Editing a minibinder against an archaeal L7Ae-family protein

A phenylalanine flanked by two prolines marks one loop of the target, a ribosomal L7Ae/L30e/S12e/Gadd45 family protein from a Candidatus Aenigmatarchaeota archaeon. The binder is a 90-residue miniprotein. All structures and binding effects here are computed, not measured, and may be mistaken.

Target sequence: MDIIEKLPALNHTVGTNEVVKGIKAGRIDMVVFAKNCPEFLVKKIKETKSIEMYIFNGDQKNLGTRLGKPFPVALVGYENKGDHKSVIY

Starting binder: GYYYPYNPFNLMYQGNEFIIDPKTLKAMLGSKKGKELMSKLKDPKLIKKVKKLKKGNMPAKSEEAYDLFEDIFQYFSKNMPHEEFKKYFQ

In silico complex, binder last:
Amino acid sequence: MDIIEKLPALNHTVGTNEVVKGIKAGRIDMVVFAKNCPEFLVKKIKETKSIEMYIFNGDQKNLGTRLGKPFPVALVGYENKGDHKSVIY
Amino acid sequence: GYYYPYNPFNLMYQGNEFIIDPKTLKAMLGSKKGKELMSKLKDPKLIKKVKKLKKGNMPAKSEEAYDLFEDIFQYFSKNMPHEEFKKYFQ
């Protein structure tokens, strides 16, 4: 998985179960993991569907802060907009 | 099968630490504000998870414990100021 410095400026979903639901519904097609995301969460996303996956260059506290949350975030899902590369590179 | 063929512990793991452990979470839930918020909680799935934690039936640093953390964090963040809530993640 590639490491990224910028997050997409897209609607995001936080919460592993909500991200999994969004993936299954076809609403979410990209997941970004914190550097220290627990292995069992990465496995859970991979087992749900083959989608674009990236690593944010920051830990869970950094990812939470970047998303405007007062709590650490292990992973975040983004809506299917078709052009994630122009936003994250 | 092997779910991480690229050895994700080397590529993704910088520290596999939970930001808050179950003991700290119990202290948060047992605080004055925590008890108030939990007394207003109506989500039966979340209530069940908290009961499982209090009985000691939830392993520390497990997927189940992390799932509870995510649910509790979102509930608390919607019901208290962010600057107050951030103090638990110091």
């Amino acid at each position: 998985m590639d490491i990224i410095e910028k997050l997409p400026a897209l609607n995001h979903t936080v919460g592993t179960n909500e991200v999994v639901k969004g993936i299954k519904a076809g609403r979410i097609d990209m997941v970004v993991f914190a550097k220290n995301c627990p292995e069992f969460l990465v496995k859970k996303i991979k087992e749900t569907k083959s989608i674009e996956m990236y690593i944010f260059n920051g830990d869970q506290k950094n990812l939470g802060t970047r998303l405007g949350k007062p709590f650490p975030v292990a992973l975040v899902g983004y809506e299917n907009k078709g052009d994630h590369k122009s936003v994250i590179y | 099968g092997y779910y991480y063929p690229y050895n994700p512990f080397n590529l993704m793991y910088q520290g596999n630490e939970f930001i808050i452990d179950p003991k700290t979470l119990k202290a948060m839930l047992g605080s004055k504000k925590g008890k108030e918020l939990m007394s207003k909680l109506k989500d039966p799935k979340l209530i069940k998870k908290v009961k499982k934690l209090k009985k000691g039936n939830m392993p520390a640093k497990s997927e189940e414990a992390y799932d509870l953390f995510e649910d509790i964090f979102q509930y608390f963040s919607k019901n208290m100021p962010h600057e107050e809530f951030k103090k638990y993640f110091q």

Each variant is compared with the baseline, the best design up to that point. Edits are always to the binder, and target residues are marked as such.

1. How would you categorise L11A+E63D: affinity-enhancing, affinity-reducing or affinity-neutral? Result: Predicted to be strongly affinity-reducing, so the baseline stays. E63, in helix 5, packs on target F40 and forms a salt bridge with target K44. L11, in helix 1, has no steady target contact. The variant gives no reliable pose. Aspartate may be too short to cover the ring, or alanine may weaken the binder's own packing.

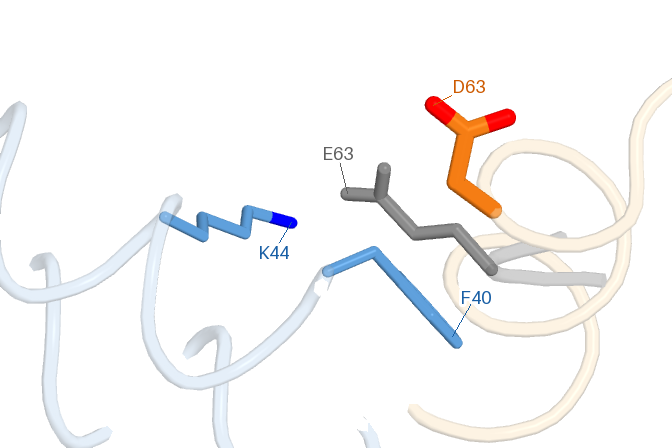
E63D beside target F40 and K44, with the old side chain gray, the new one orange and target residues blue. These views use one predicted model apiece and draw its polar contacts as dashes; only those that persist from model to model count as bonds in the text.

2. What is your verdict on M12I+H82R: a help, a hindrance or neither? Result: A large hindrance, as modelled, and both edits are dropped. M12, in helix 1, only grazes target K35 and I55, while H82, in helix 6, rests on target P70. The variant cannot be placed with confidence. A flexible arginine may suit the proline less than a flat ring does, but the branched isoleucine could also be responsible.

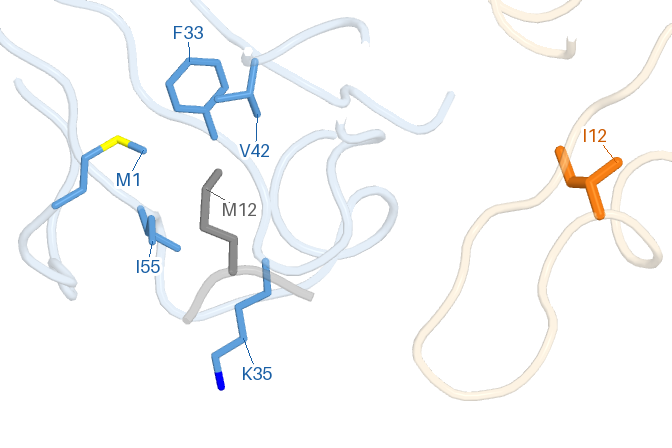
M12I, laid onto the earlier pose, near target M1, F33, K35, V42 and I55.

3. Is Y4R+Q90E harmful or helpful? Result: Harmful, the prediction suggests, and the baseline stands. Both positions lie in loops, Y4 against target E39 and Q90 just brushing target K61. The new charges look complementary to those partners, yet no dependable pose emerges. Losing the tyrosine's packing may outweigh any attraction.

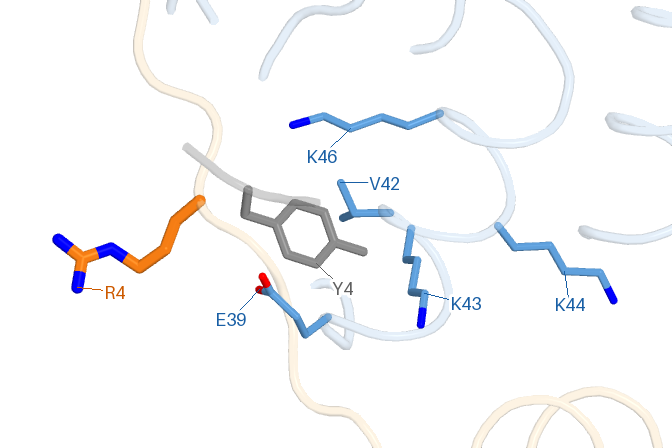
Y4R, laid onto the earlier pose, near target E39, V42, K43, K44 and K46.

4. For binding, is E17H+Y66H an upgrade or a downgrade? Result: A steep predicted downgrade, which is discarded. Loop residue E17 hardly reaches target N36 and Q60. Y66, in helix 5, packs against target P38, F40, L41 and A74 and hydrogen-bonds to target Q60. The variant's placement is uncertain. The likelier cause is that histidine, smaller and more polar, cannot both fill this hydrophobic patch and reach the glutamine.

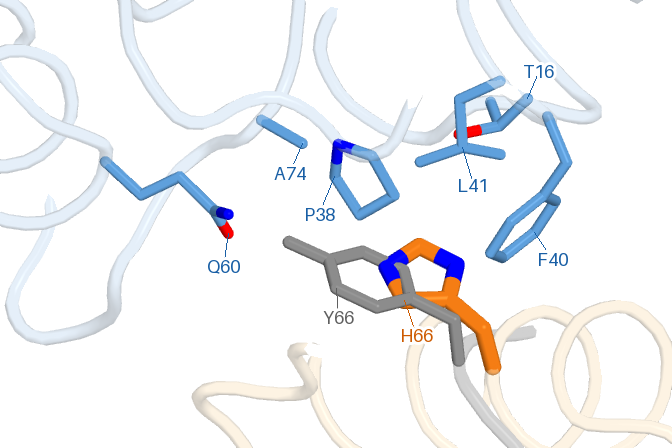
Y66H among target T16, P38, F40, L41, Q60 and A74.

5. Where does F73M+K86V belong: affinity-enhancing, affinity-reducing or affinity-neutral? Result: Affinity-enhancing in the prediction, and it becomes the baseline. Position 73, in helix 5, still packs on target F71, and position 86, in helix 6, on target P70, but the pose shifts. S62 gains target F40, and Q74 hydrogen-bonds to the backbone of target V14. D67 loses its hydrogen bond to target N17, and S77 its packing on target P70 and F71. Pliable methionine and nonpolar valine may seat better on these rings, though neither can be credited alone.

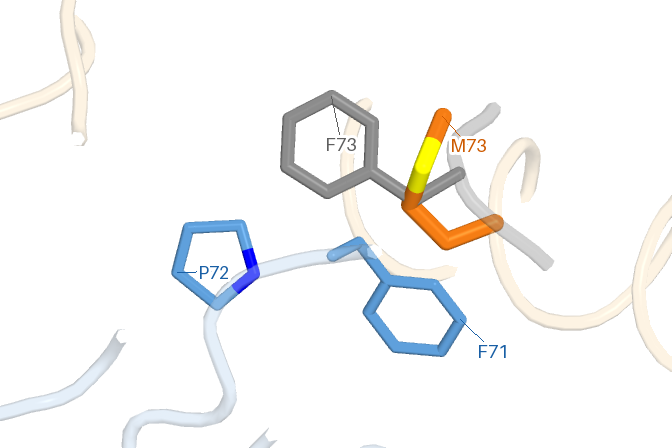
F73M beside target F71 and P72.

6. Does Q74P+F85I help binding, hinder it or neither? Result: Neither, really; predicted binding is about level and the baseline is kept. Proline in helix 5 gives up Q74's packing and hydrogen bond at target V14. In helix 6, I85 keeps target P70 but loses target F71. As the pose shifts, S62 and F89 lose contacts, while F9 reaches target M1, F69 reaches target F71 and D67 regains its bond to target N17. The gains may offset the losses.

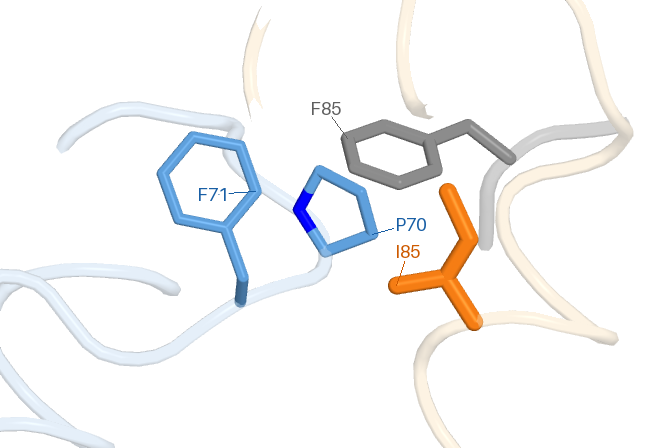
F85I beside target P70 and F71, with the old binder laid onto the new pose.

7. Is E70K+S77V helpful or harmful? Result: Very harmful, by the prediction, so neither edit is retained. Both sit in helix 5. E70 packs on target G15 and T16 and hydrogen-bonds to that threonine, backbone included, whereas S77 only skims target F71. No trustworthy pose remains. A backbone NH at the start of a helix suits a carboxylate, and lysine cannot accept its hydrogen bond, which makes E70K the likelier cause.

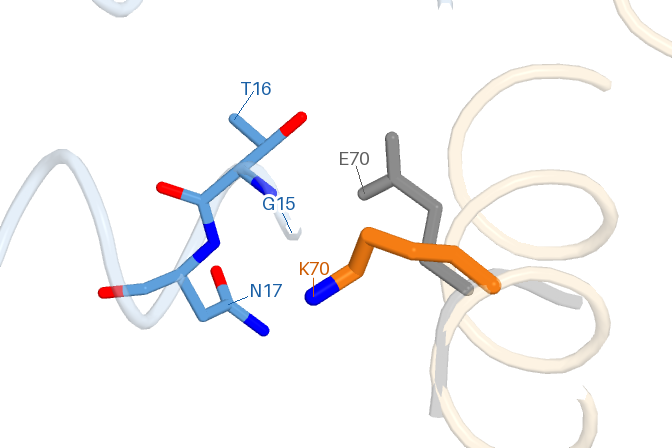
E70K, laid onto the earlier pose, near target G15, T16 and N17.

8. Would you call E63M+D67T an upgrade or a downgrade? Result: A predicted upgrade, and the new baseline. In the outgoing baseline, both helix 5 acids form salt bridges with target K44. Now M63 packs on target F40 and K44, and T67 on target N17. Y66 picks up target A74, while S62 leaves target F40. Exposed salt bridges often contribute little, so nonpolar packing against the ring and the lysine's carbon chain may be worth more.

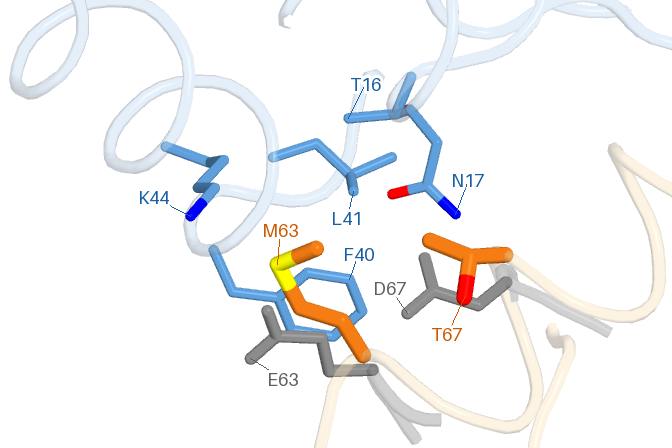
E63M+D67T near target T16, N17, F40, L41 and K44.

9. Is S62R+M63F affinity-enhancing, affinity-reducing or affinity-neutral? Result: About affinity-neutral, as computed, so the baseline holds. Loop residue S62 has no steady partner, but R62 packs on target F40. F63 keeps methionine's contacts with target F40 and K44 and adds target T16 and L41. The site seems to accept a larger hydrophobic side chain without rewarding the extra contact.

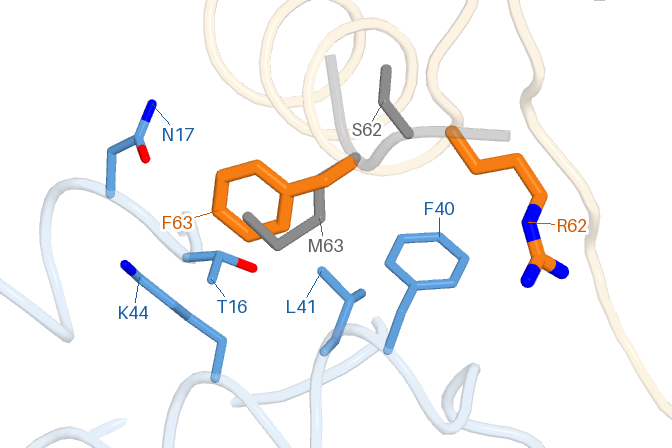
S62R+M63F near target T16, N17, F40, L41 and K44.

10. How do you judge Y2K+F89V: a help, a hindrance or neither? Result: A predicted hindrance, and it is set aside. Loop residue Y2 loses its faint touch on target K61. In helix 6, F89 spans target P70 and F71, whereas V89 reaches only the proline. New packing by S62, S77 and H82 does not make up the difference. The lost contact between aromatic rings is a plausible cause, though Y2K may contribute.

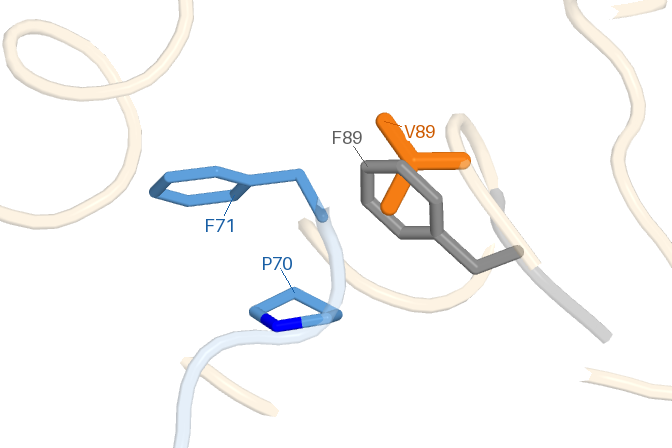
F89V beside target P70 and F71.

11. Is F69H+E70D harmful or helpful? Result: Markedly harmful in the model, leaving the baseline unchanged. In helix 5, H69 loses F69's light contact with target F71 and P72. D70 still packs on target G15 and hydrogen-bonds to target T16, but loses the packing and backbone bond at that threonine. Y3 and Y13 gain contacts with target K61, and Y13 with target F71. Aspartate's shorter reach may be costly, as may a more polar residue at 69.

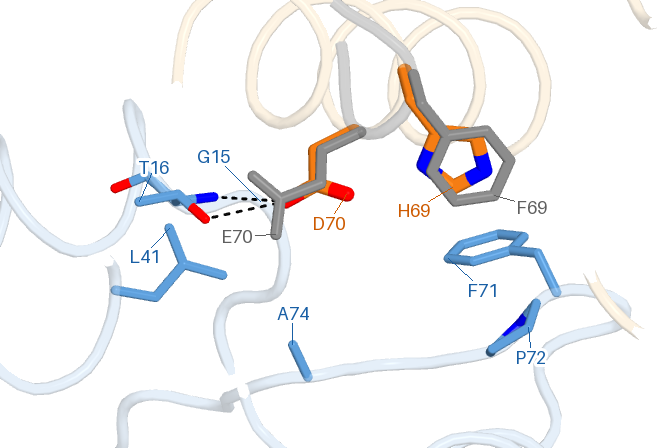
F69H+E70D near target G15, T16, L41, F71, P72 and A74.

12. Is the M73L+F85M variant an upgrade or a downgrade? Result: A large downgrade in predicted binding, so it is not kept. L73 still packs on target F71, and M85 on target P70 and F71. Nearby, V86 loses target P70 and F89 loses target F71, while D71 gains target N17 and S77 gains target F71. The new shapes may unsettle helix 6, but the contacts do not explain so large a drop.

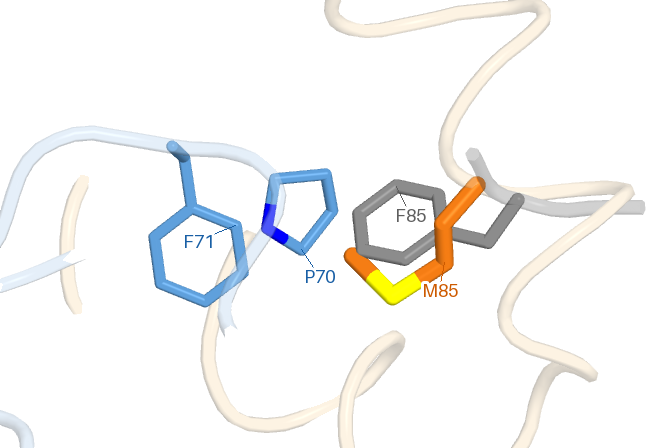
F85M beside target P70 and F71.

13. Which category fits E70T+V86K: affinity-enhancing, affinity-reducing or affinity-neutral? Result: Sharply affinity-reducing, as predicted, and the baseline remains. The edits replace the glutamate bonded to target T16 and the valine on target P70, and the pose becomes unreliable. Lysine at 86 is compatible with a pose in the starting design, so suspicion falls mainly on T70, which is short and uncharged.

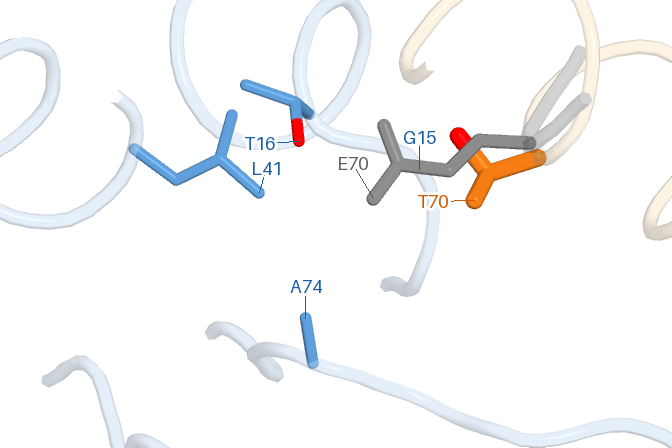
E70T near target G15, T16, L41 and A74.

14. What about Q74N+S77N: a help, a hindrance or neither? Result: A predicted help, and it takes over as the baseline. Both edits are in helix 5. In the outgoing baseline, Q74 packs on target V14 without a hydrogen bond; N74 keeps the packing and bonds to its backbone. N77 packs on target F71, which serine only skims. The shorter amide at 74 may line up better, and the larger residue at 77 may close a gap.

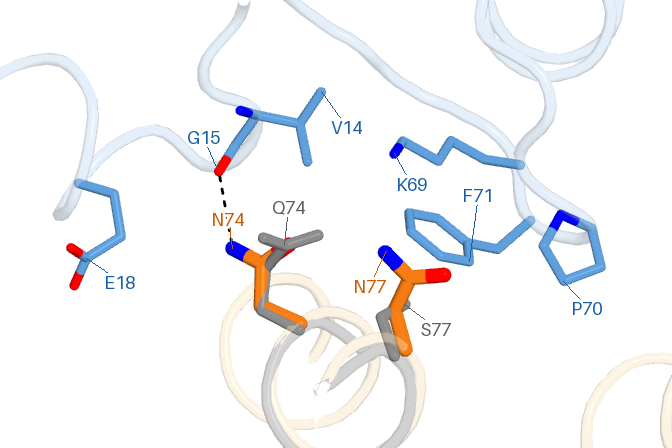
Q74N+S77N near target V14, G15, E18, K69, P70 and F71.

15. Is Y13L+E70D helpful or harmful? Result: Severely harmful, according to the prediction, and both edits are dropped. Loop position 13 only brushes target K61 before and after, and Y6 gains target P70. This time D70 keeps the hydrogen bonds to target T16, backbone included, but again stops packing on it. That loss is shared with variant 11, suggesting that glutamate's extra carbon matters, although each E70D comes with another edit.

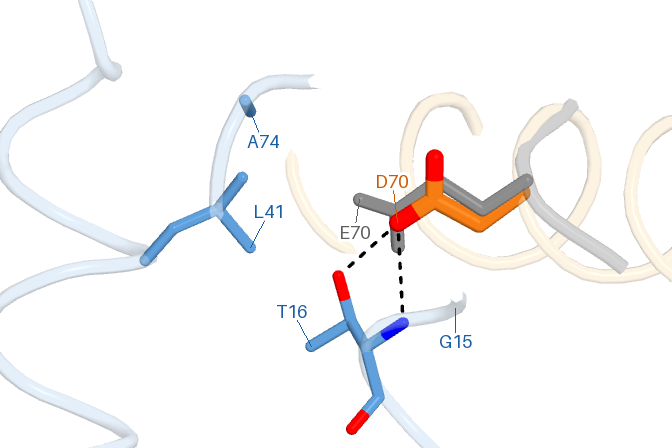
E70D near target G15, T16, L41 and A74.

16. For binding, is E17G+F18Y an upgrade or a downgrade? Result: Neither; the prediction is a sideways move, and the baseline stays. In this loop, G17 is as marginal as E17, brushing target N36 and Q60. Y18 keeps the packing on target P72 and adds a backbone hydrogen bond with target Q60. Y13 gains a hydrogen bond to target D59, while M63 loses target L41. These polar additions may merely replace bonds to water.

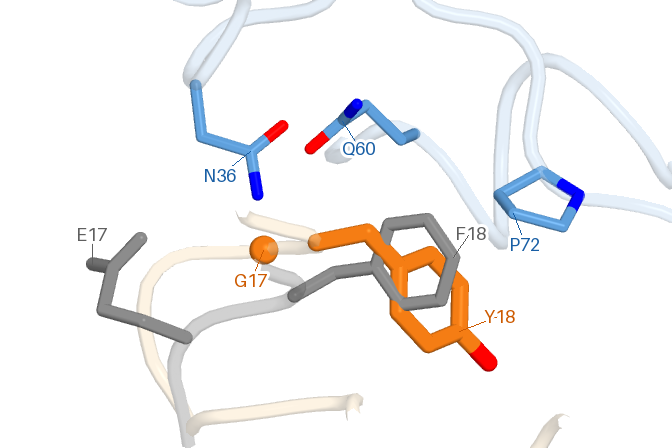
E17G+F18Y near target N36, Q60 and P72.

The best design comes from variant 14 and carries E63M+D67T+F73M+Q74N+S77N+K86V. Its predicted binding is far better than the starting design's, and its modelled interface is confident.

Final binder: GYYYPYNPFNLMYQGNEFIIDPKTLKAMLGSKKGKELMSKLKDPKLIKKVKKLKKGNMPAKSMEAYTLFEDIMNYFNKNMPHEEFVKYFQ

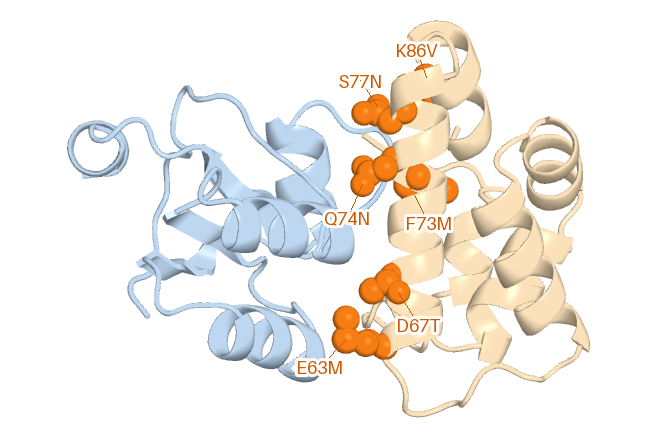
The whole final complex, with the target pale blue, the binder pale orange and side chains that differ from the start as orange spheres.

What does this target want? The predictions favor hydrophobic cover on two patches, with polar contacts between them. On the patch around target F40 and L41, they favor Y66, whose hydroxyl can reach target Q60, and a nonpolar residue at 63, where methionine serves and phenylalanine with R62 does about as well. On the loop bearing target P70, F71 and P72, they favor M73, N77, V86 and aromatic rings at 18, 85 and 89.

Between the patches, the predictions favor glutamate at 70, with the length to pack on target T16 and the carboxylate to hydrogen-bond to it. Small polar side chains surround it: N74 at the backbone of target V14, and T67 and D71 at target N17.

The predictions argue most consistently against replacing E70, since every variant that does so fares far worse. They also caution against shrinking Y66 or F89, against M73L+F85M, and against adding charges simply because an opposite charge is near. Every edit comes paired with another, so these preferences for single positions remain inferences.